User: The target is a tetratricopeptide repeat protein: MPTRREKLEEMLKSSPDDPFLHYGIAMEDRTEGDLAAAADGLRKVIGLDGDYVAAYFHLGQVLAERGDAGAARQILQEGIGVAGRTGDAHAEGEMREFLETLGE

The starting nanobody, numbered sequentially, is: DVQLVESGGGLVQPGGSLRLSCAASGDISIFYSLGWYRQAPGKQRELVATISSRGIINYADSVKGRFTISRDNAKNTVYLQMNSLRPEDTAVYYCNAGFDDWTDDWYLYWGQGTLVTVSS

Structure prediction before any mutation:
Amino acid sequence: MPTRREKLEEMLKSSPDDPFLHYGIAMEDRTEGDLAAAADGLRKVIGLDGDYVAAYFHLGQVLAERGDAGAARQILQEGIGVAGRTGDAHAEGEMREFLETLGE
Amino acid sequence: DVQLVESGGGLVQPGGSLRLSCAASGDISIFYSLGWYRQAPGKQRELVATISSRGIINYADSVKGRFTISRDNAKNTVYLQMNSLRPEDTAVYYCNAGFDDWTDDWYLYWGQGTLVTVSS
């Protein structure tokens, strides 16, 4: 009975450049409290698919949770731009709202 | 719950062609990742091809130039066109779908598989 993480890791062996698999692992890392690994994984997702809007949002949240508000703001601003280009008004709004909560 | 049903498998001679289909019970346009994996007897399941919701396609090196993945969102169907088949392509082929629910969770779905046998 493999865990959710183990299922993704097995698929990654033959599919190492699939952004979705990296996204899933990063979200598992976040749930387990490994924020450094989560951030690294979400950056990998963005490197593989620069229009993966959800990855920008979650990376911003992870960076903020780590206390790196400057990096969080920068990533959210990038994600807002991506959401605008991809026509995702809901994601754009969510990221703008979160950006406002960071202050400064 | 999404169901994926594969069809199109069978016995074919080396050099031949088959087209696999994967019919989804729901709207496939929401899935980020759709694809095909395969498992030969005694081996681990491995990637064949994936296609993202924005058209990013990835193939295993062993099938590049011979296989083509496509999706038809209107029919909720994913296809795998397999040409120039070889005995080492013999496997059960599984349809796979990945969905990220933005602020919620992520999900993986698998079909039950369709057998492809390439034998002279």

Advisor: Every structure and binding outcome here is predicted rather than measured.

User: What does Trp106→Arg do in the binder's CDR3?

Advisor: It is predicted to weaken binding greatly. Trp106 lies against the target's Arg4, Leu8, Phe20, Gly24, Met27 and Glu28, and hydrogen-bonds to Glu28. With arginine, the binder docks differently, pairing the new charge with target Asp88. A flexible cation probably cannot replace a broad ring on this partly hydrophobic patch. The starting design remains the template.

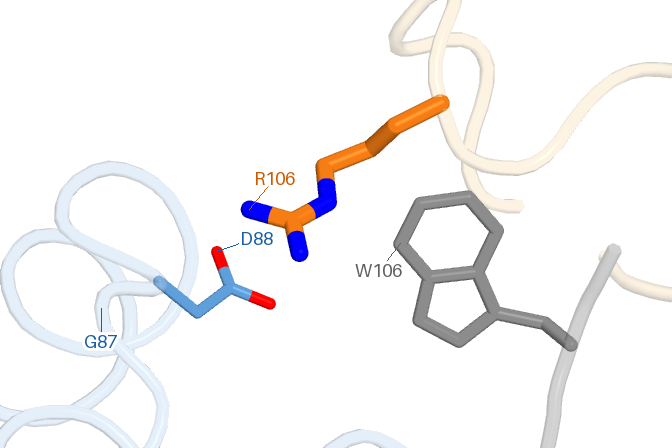
Trp106→Arg near target Gly87 and Asp88, with the old binder overlaid on the new pose, the old side chain gray, the new one orange and target residues blue. The close-ups each come from a single predicted structure, whose polar contacts are dashed; a bond that most other predictions lack is treated as absent in the text.

User: And Ser33→Leu in CDR1?

Advisor: This step gives a predicted loss. Either side chain touches target Phe20, but binder Leu108 now loses Phe20, and binder Ile56 loses target Asp49. The extra bulk may disturb the surrounding fit.

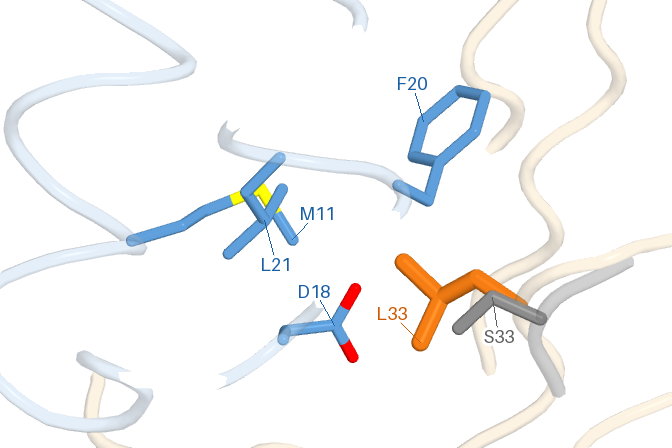
Ser33→Leu beside target Met11, Asp18, Phe20 and Leu21.

User: What about Tyr107→His in CDR3?

Advisor: The predicted loss is large. Tyrosine only grazes target Phe20, whereas histidine hydrogen-bonds to target Glu94 in a shifted pose. Binder Arg54 loses its hold on target Asp49 and Asp51, which probably outweighs the new bond.

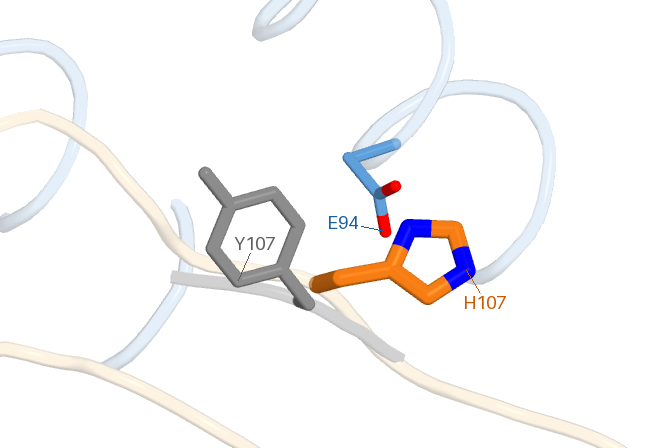
Tyr107→His near target Glu94, with the old binder overlaid on the new pose.

User: How does Thr50→Lys in CDR2 fare?

Advisor: It is predicted to weaken binding sharply. Threonine brushes target Asp18, yet lysine finds no stable partner despite its complementary charge. The binder shifts, and its Tyr32, Arg54 and Ile56 lose contacts with target Pro19, Asp51 and Asp49, respectively.

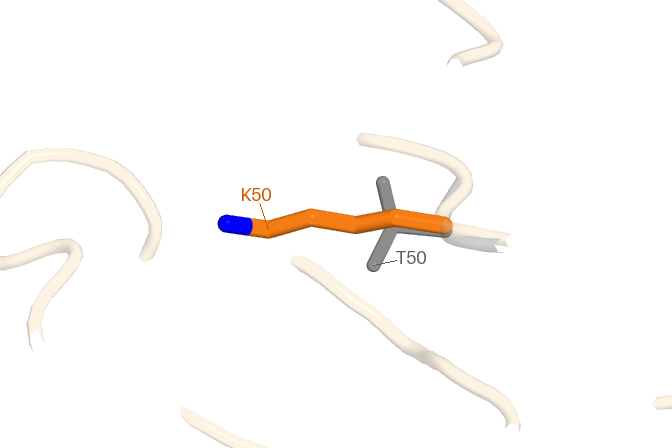
Thr50→Lys, with the old binder overlaid on the new pose and no target residue near enough to draw.

User: What happens with Gly98→Ile in CDR3?

Advisor: A large predicted loss follows. Glycine sits at the edge of target Phe20, and the variant has no reliable docking arrangement, so contacts cannot explain the result. A branched, nonpolar side chain may suit this spot poorly.

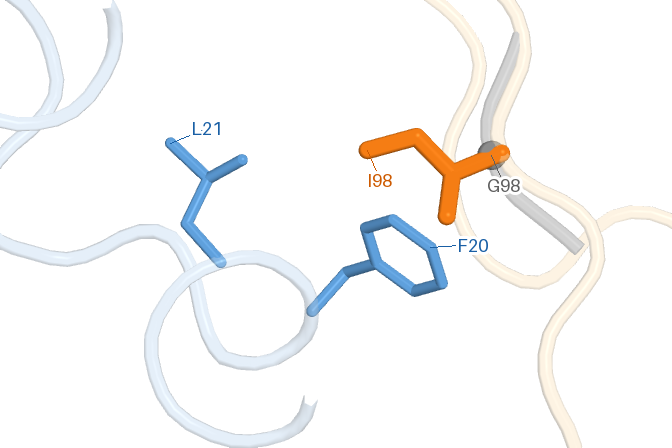
Gly98→Ile overlaid on the earlier pose, near target Phe20 and Leu21.

User: And Trp106→Pro?

Advisor: Binding is predicted to weaken greatly. The variant cannot be placed on the target with confidence. Proline removes the ring that covers target Leu8, Phe20 and Met27 and also restricts the backbone, and either could contribute.

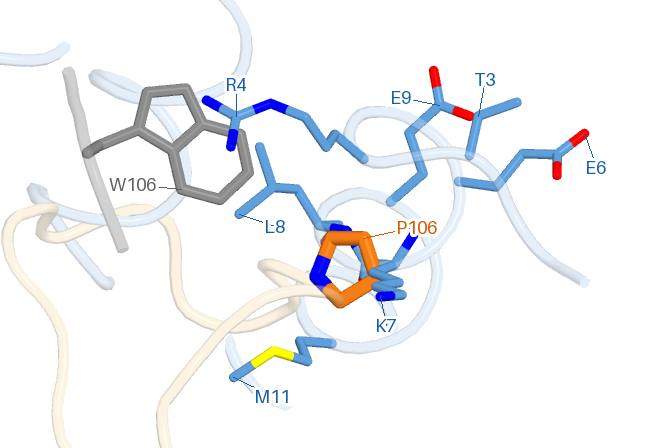
Trp106→Pro overlaid on the earlier pose, near target Arg4, Lys7, Leu8 and Met11.

User: What does Arg54→Tyr do in CDR2?

Advisor: This substitution is predicted to weaken binding. Tyrosine still rests against target Asp51 and hydrogen-bonds to its backbone, but a neutral ring cannot keep the salt bridge to target Asp49. That suggests the positive charge matters beside this acidic loop.

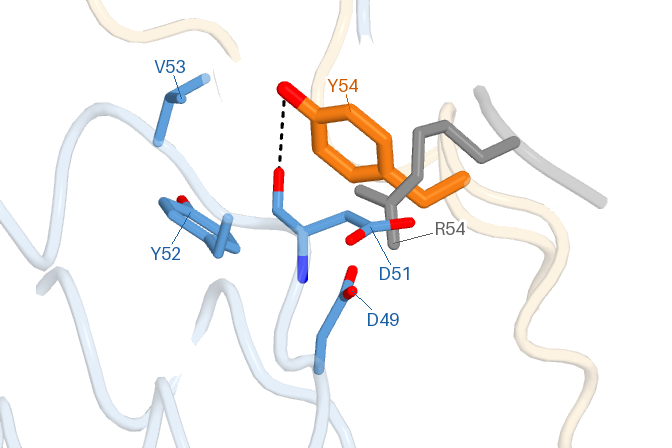
Arg54→Tyr beside target Asp49, Asp51, Tyr52 and Val53.

User: How about Trp102→Ile in CDR3?

Advisor: It is predicted to strengthen binding, and the variant becomes the template. Isoleucine keeps tryptophan's contacts with target Ala54, Phe57 and Ala91, plus the backbone hydrogen bond to His58, while those with Val53 and Glu94 drop away here. A compact hydrophobic side chain may fit these helices more comfortably.

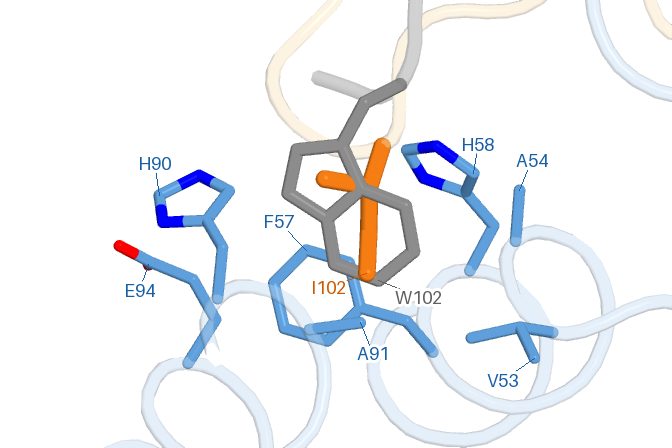
Trp102→Ile among target Ala54, Phe57, His58, Ala91 and Glu94.

User: On that template, what does Trp106→Phe do?

Advisor: The result is a predicted loss. Phenylalanine covers the same target residues and keeps a backbone hydrogen bond to Arg4, while binder Leu108 gains contact with target Leu8. However, the ring is smaller and lacks the NH that bonds to target Glu28, and either difference could account for the loss.

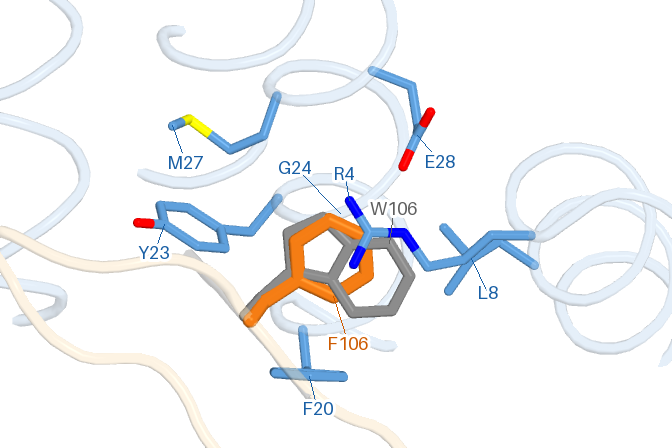
Trp106→Phe against target Arg4, Leu8, Phe20, Met27 and Glu28.

User: And Asn96→Lys, at the base of CDR3?

Advisor: It brings a large predicted loss. Asparagine scarcely reaches target Met11, whereas lysine lies against it and forms a salt bridge with target Asp18. Binder Ser33 also gains a hydrogen bond to Asp18. But binder Tyr32 loses target Pro19, Phe20 and Asp49, which probably costs more than the new pairings provide.

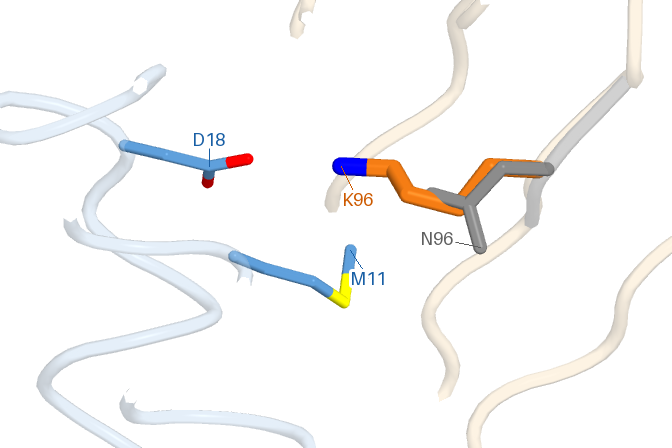
Asn96→Lys beside target Met11 and Asp18.

User: What comes of Asp105→Leu in CDR3?

Advisor: This step is predicted to weaken binding markedly. Aspartate forms a salt bridge with target Arg4, while leucine makes no lasting contact. Neighboring binder Trp106 also loses its hydrogen bond to target Glu28, so the charge pair may help position the loop.

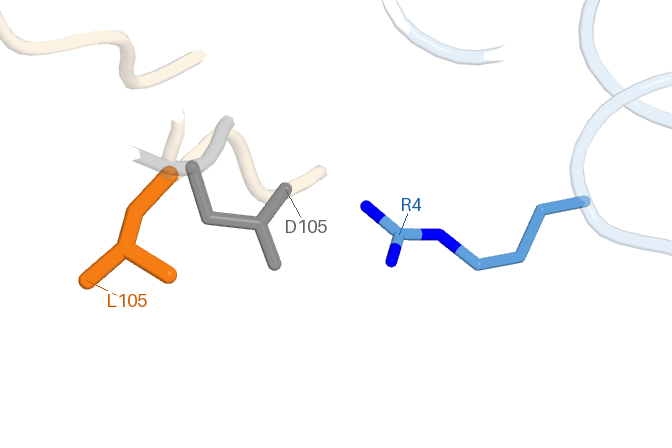
Asp105→Leu near target Arg4.

User: What about Leu108→Tyr in CDR3?

Advisor: The predicted loss is large. Tyrosine keeps leucine's contacts with target Met11 and Phe20 and adds Leu21, so the contacts alone do not explain it. A bulky ring with a polar tip may fit this hydrophobic patch badly.

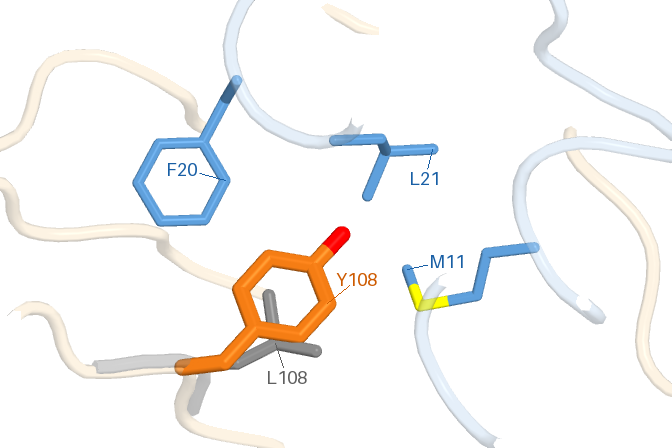
Leu108→Tyr against target Met11, Phe20 and Leu21.

User: How does Gly98→Lys fare?

Advisor: It gives a predicted gain, and Lys98 joins Ile102 in the template. Where glycine only skims target Phe20, lysine lies against the ring and forms a salt bridge with target Asp18. Its hydrocarbon stem and charged tip seem well matched to that pair. Elsewhere, binder Gln44 gains a hydrogen bond to target Glu10. The gain comes even though binder Ser33 and Ile56 lose target Phe20 and Asp49, respectively, and binder Trp106 loses its hydrogen bond to target Glu28.

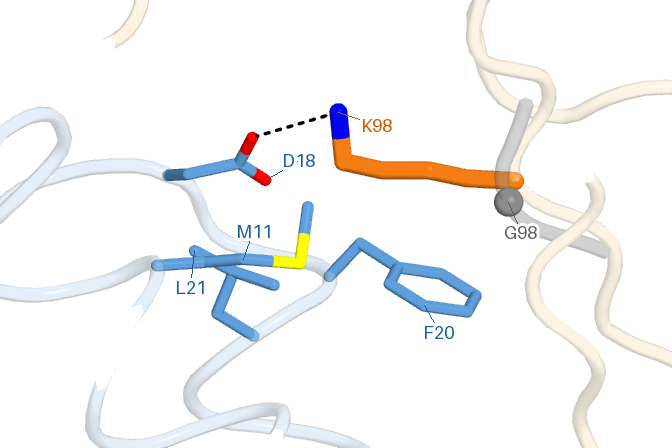
Gly98→Lys beside target Met11, Asp18, Phe20 and Leu21.

User: And Leu108→Val?

Advisor: Predicted binding is essentially unchanged, so the template keeps leucine. Both residues contact target Met11 and Phe20, suggesting that a modest aliphatic side chain is enough.

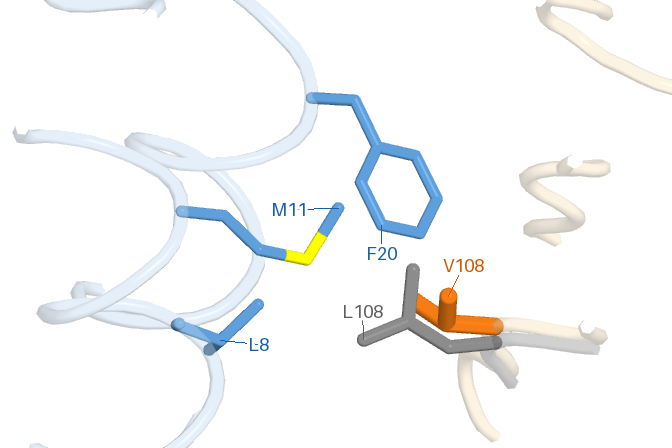
Leu108→Val near target Leu8, Met11 and Phe20.

User: What does Asp100→Tyr do in CDR3?

Advisor: It leaves predicted binding about level, and aspartate stays. Tyrosine still touches target Tyr23 and Tyr52 and adds Phe20 and Ala54, but gives up the hydrogen bond to Tyr52. Binder Tyr32 also loses target Pro19, and binder Trp106 loses its backbone bond to target Arg4. These changes may cancel out.

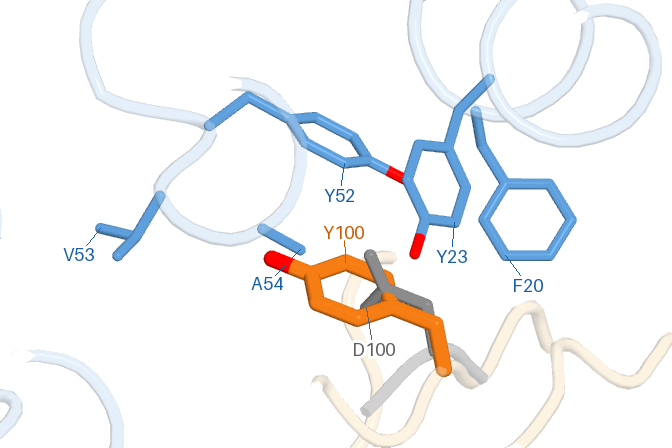
Asp100→Tyr among target Phe20, Tyr23, Tyr52 and Ala54.

User: How about Lys98→Leu?

Advisor: Binding is predicted to weaken greatly. Leucine keeps the contact with target Phe20 but cannot pair with Asp18, and the bond from binder Gln44 to target Glu10 disappears too. Together with the isoleucine result, this suggests that lysine helps through its charge, and that filling the space is not enough.

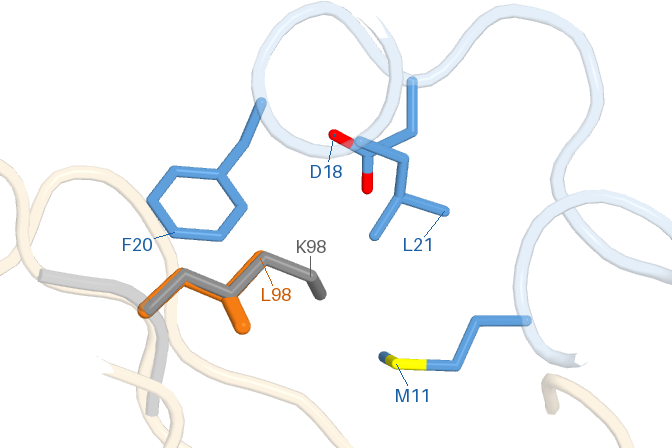
Lys98→Leu beside target Met11, Asp18, Phe20 and Leu21.

User: What does Trp106→Pro do on the current template?

Advisor: It again produces a large predicted loss. Proline keeps the backbone bond to target Arg4 and touches Arg4, Phe20, Tyr23 and Met27, but no longer reaches Leu8, Gly24 or Glu28. Binder Asp105 loses its salt bridge to Arg4, and binder Thr103 loses target Glu94, so the disturbance appears to spread along CDR3. Tryptophan stays.

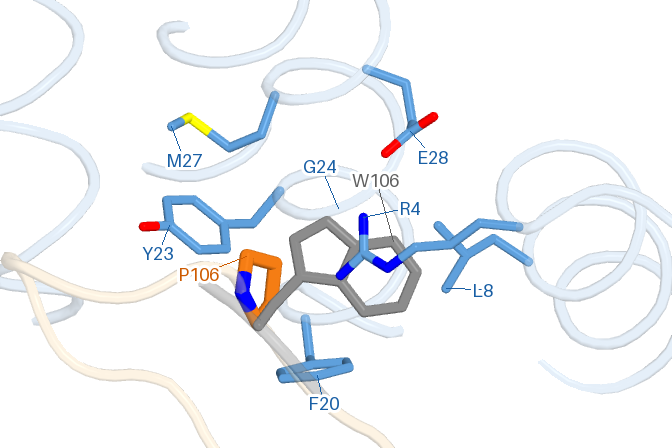
Trp106→Pro near target Arg4, Leu8, Phe20, Tyr23 and Met27.

User: Which design comes out best overall?

Advisor: The template carrying Trp102→Ile and Gly98→Lys does, with a large predicted gain over the start and a confidently modelled interface.

Its sequence is: DVQLVESGGGLVQPGGSLRLSCAASGDISIFYSLGWYRQAPGKQRELVATISSRGIINYADSVKGRFTISRDNAKNTVYLQMNSLRPEDTAVYYCNAKFDDITDDWYLYWGQGTLVTVSS

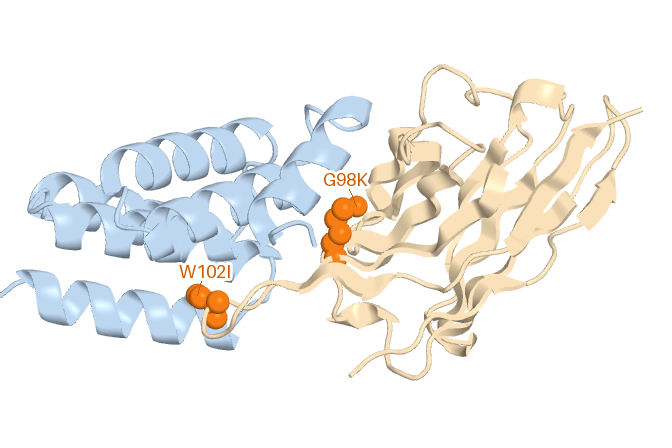
The final complex, with the target pale blue, the binder pale orange and the side chains from Gly98→Lys and Trp102→Ile as orange spheres.

User: What does this target want from a binder?

Advisor: The predictions favor hydrophobic packing flanked by charge pairs. On the binder, that means tryptophan at 106 over target Leu8, Phe20 and Met27, leucine or valine at 108 against Met11 and Phe20, and a compact isoleucine at 102 against Phe57 and Ala91. Around these, binder Arg54, Lys98 and Asp105 pair with target Asp49, Asp18 and Arg4, respectively. Position 100 accepts aspartate or tyrosine.

Binder Tyr32 also covers target Pro19, Phe20 and Tyr52, while framework Tyr37, Gln44, Leu47 and Trp110 meet the target between Glu10 and Ser15, though no substitution tests these positions directly.

The predictions disfavor replacing Trp106, removing those charge pairs, or placing isoleucine or leucine at 98, leucine at 33, histidine at 107 or tyrosine at 108. An added charge also needs the right position: near target Asp18, lysine is favored at 98, but at 50 or 96 it comes with lost Tyr32 contacts and much weaker predicted binding.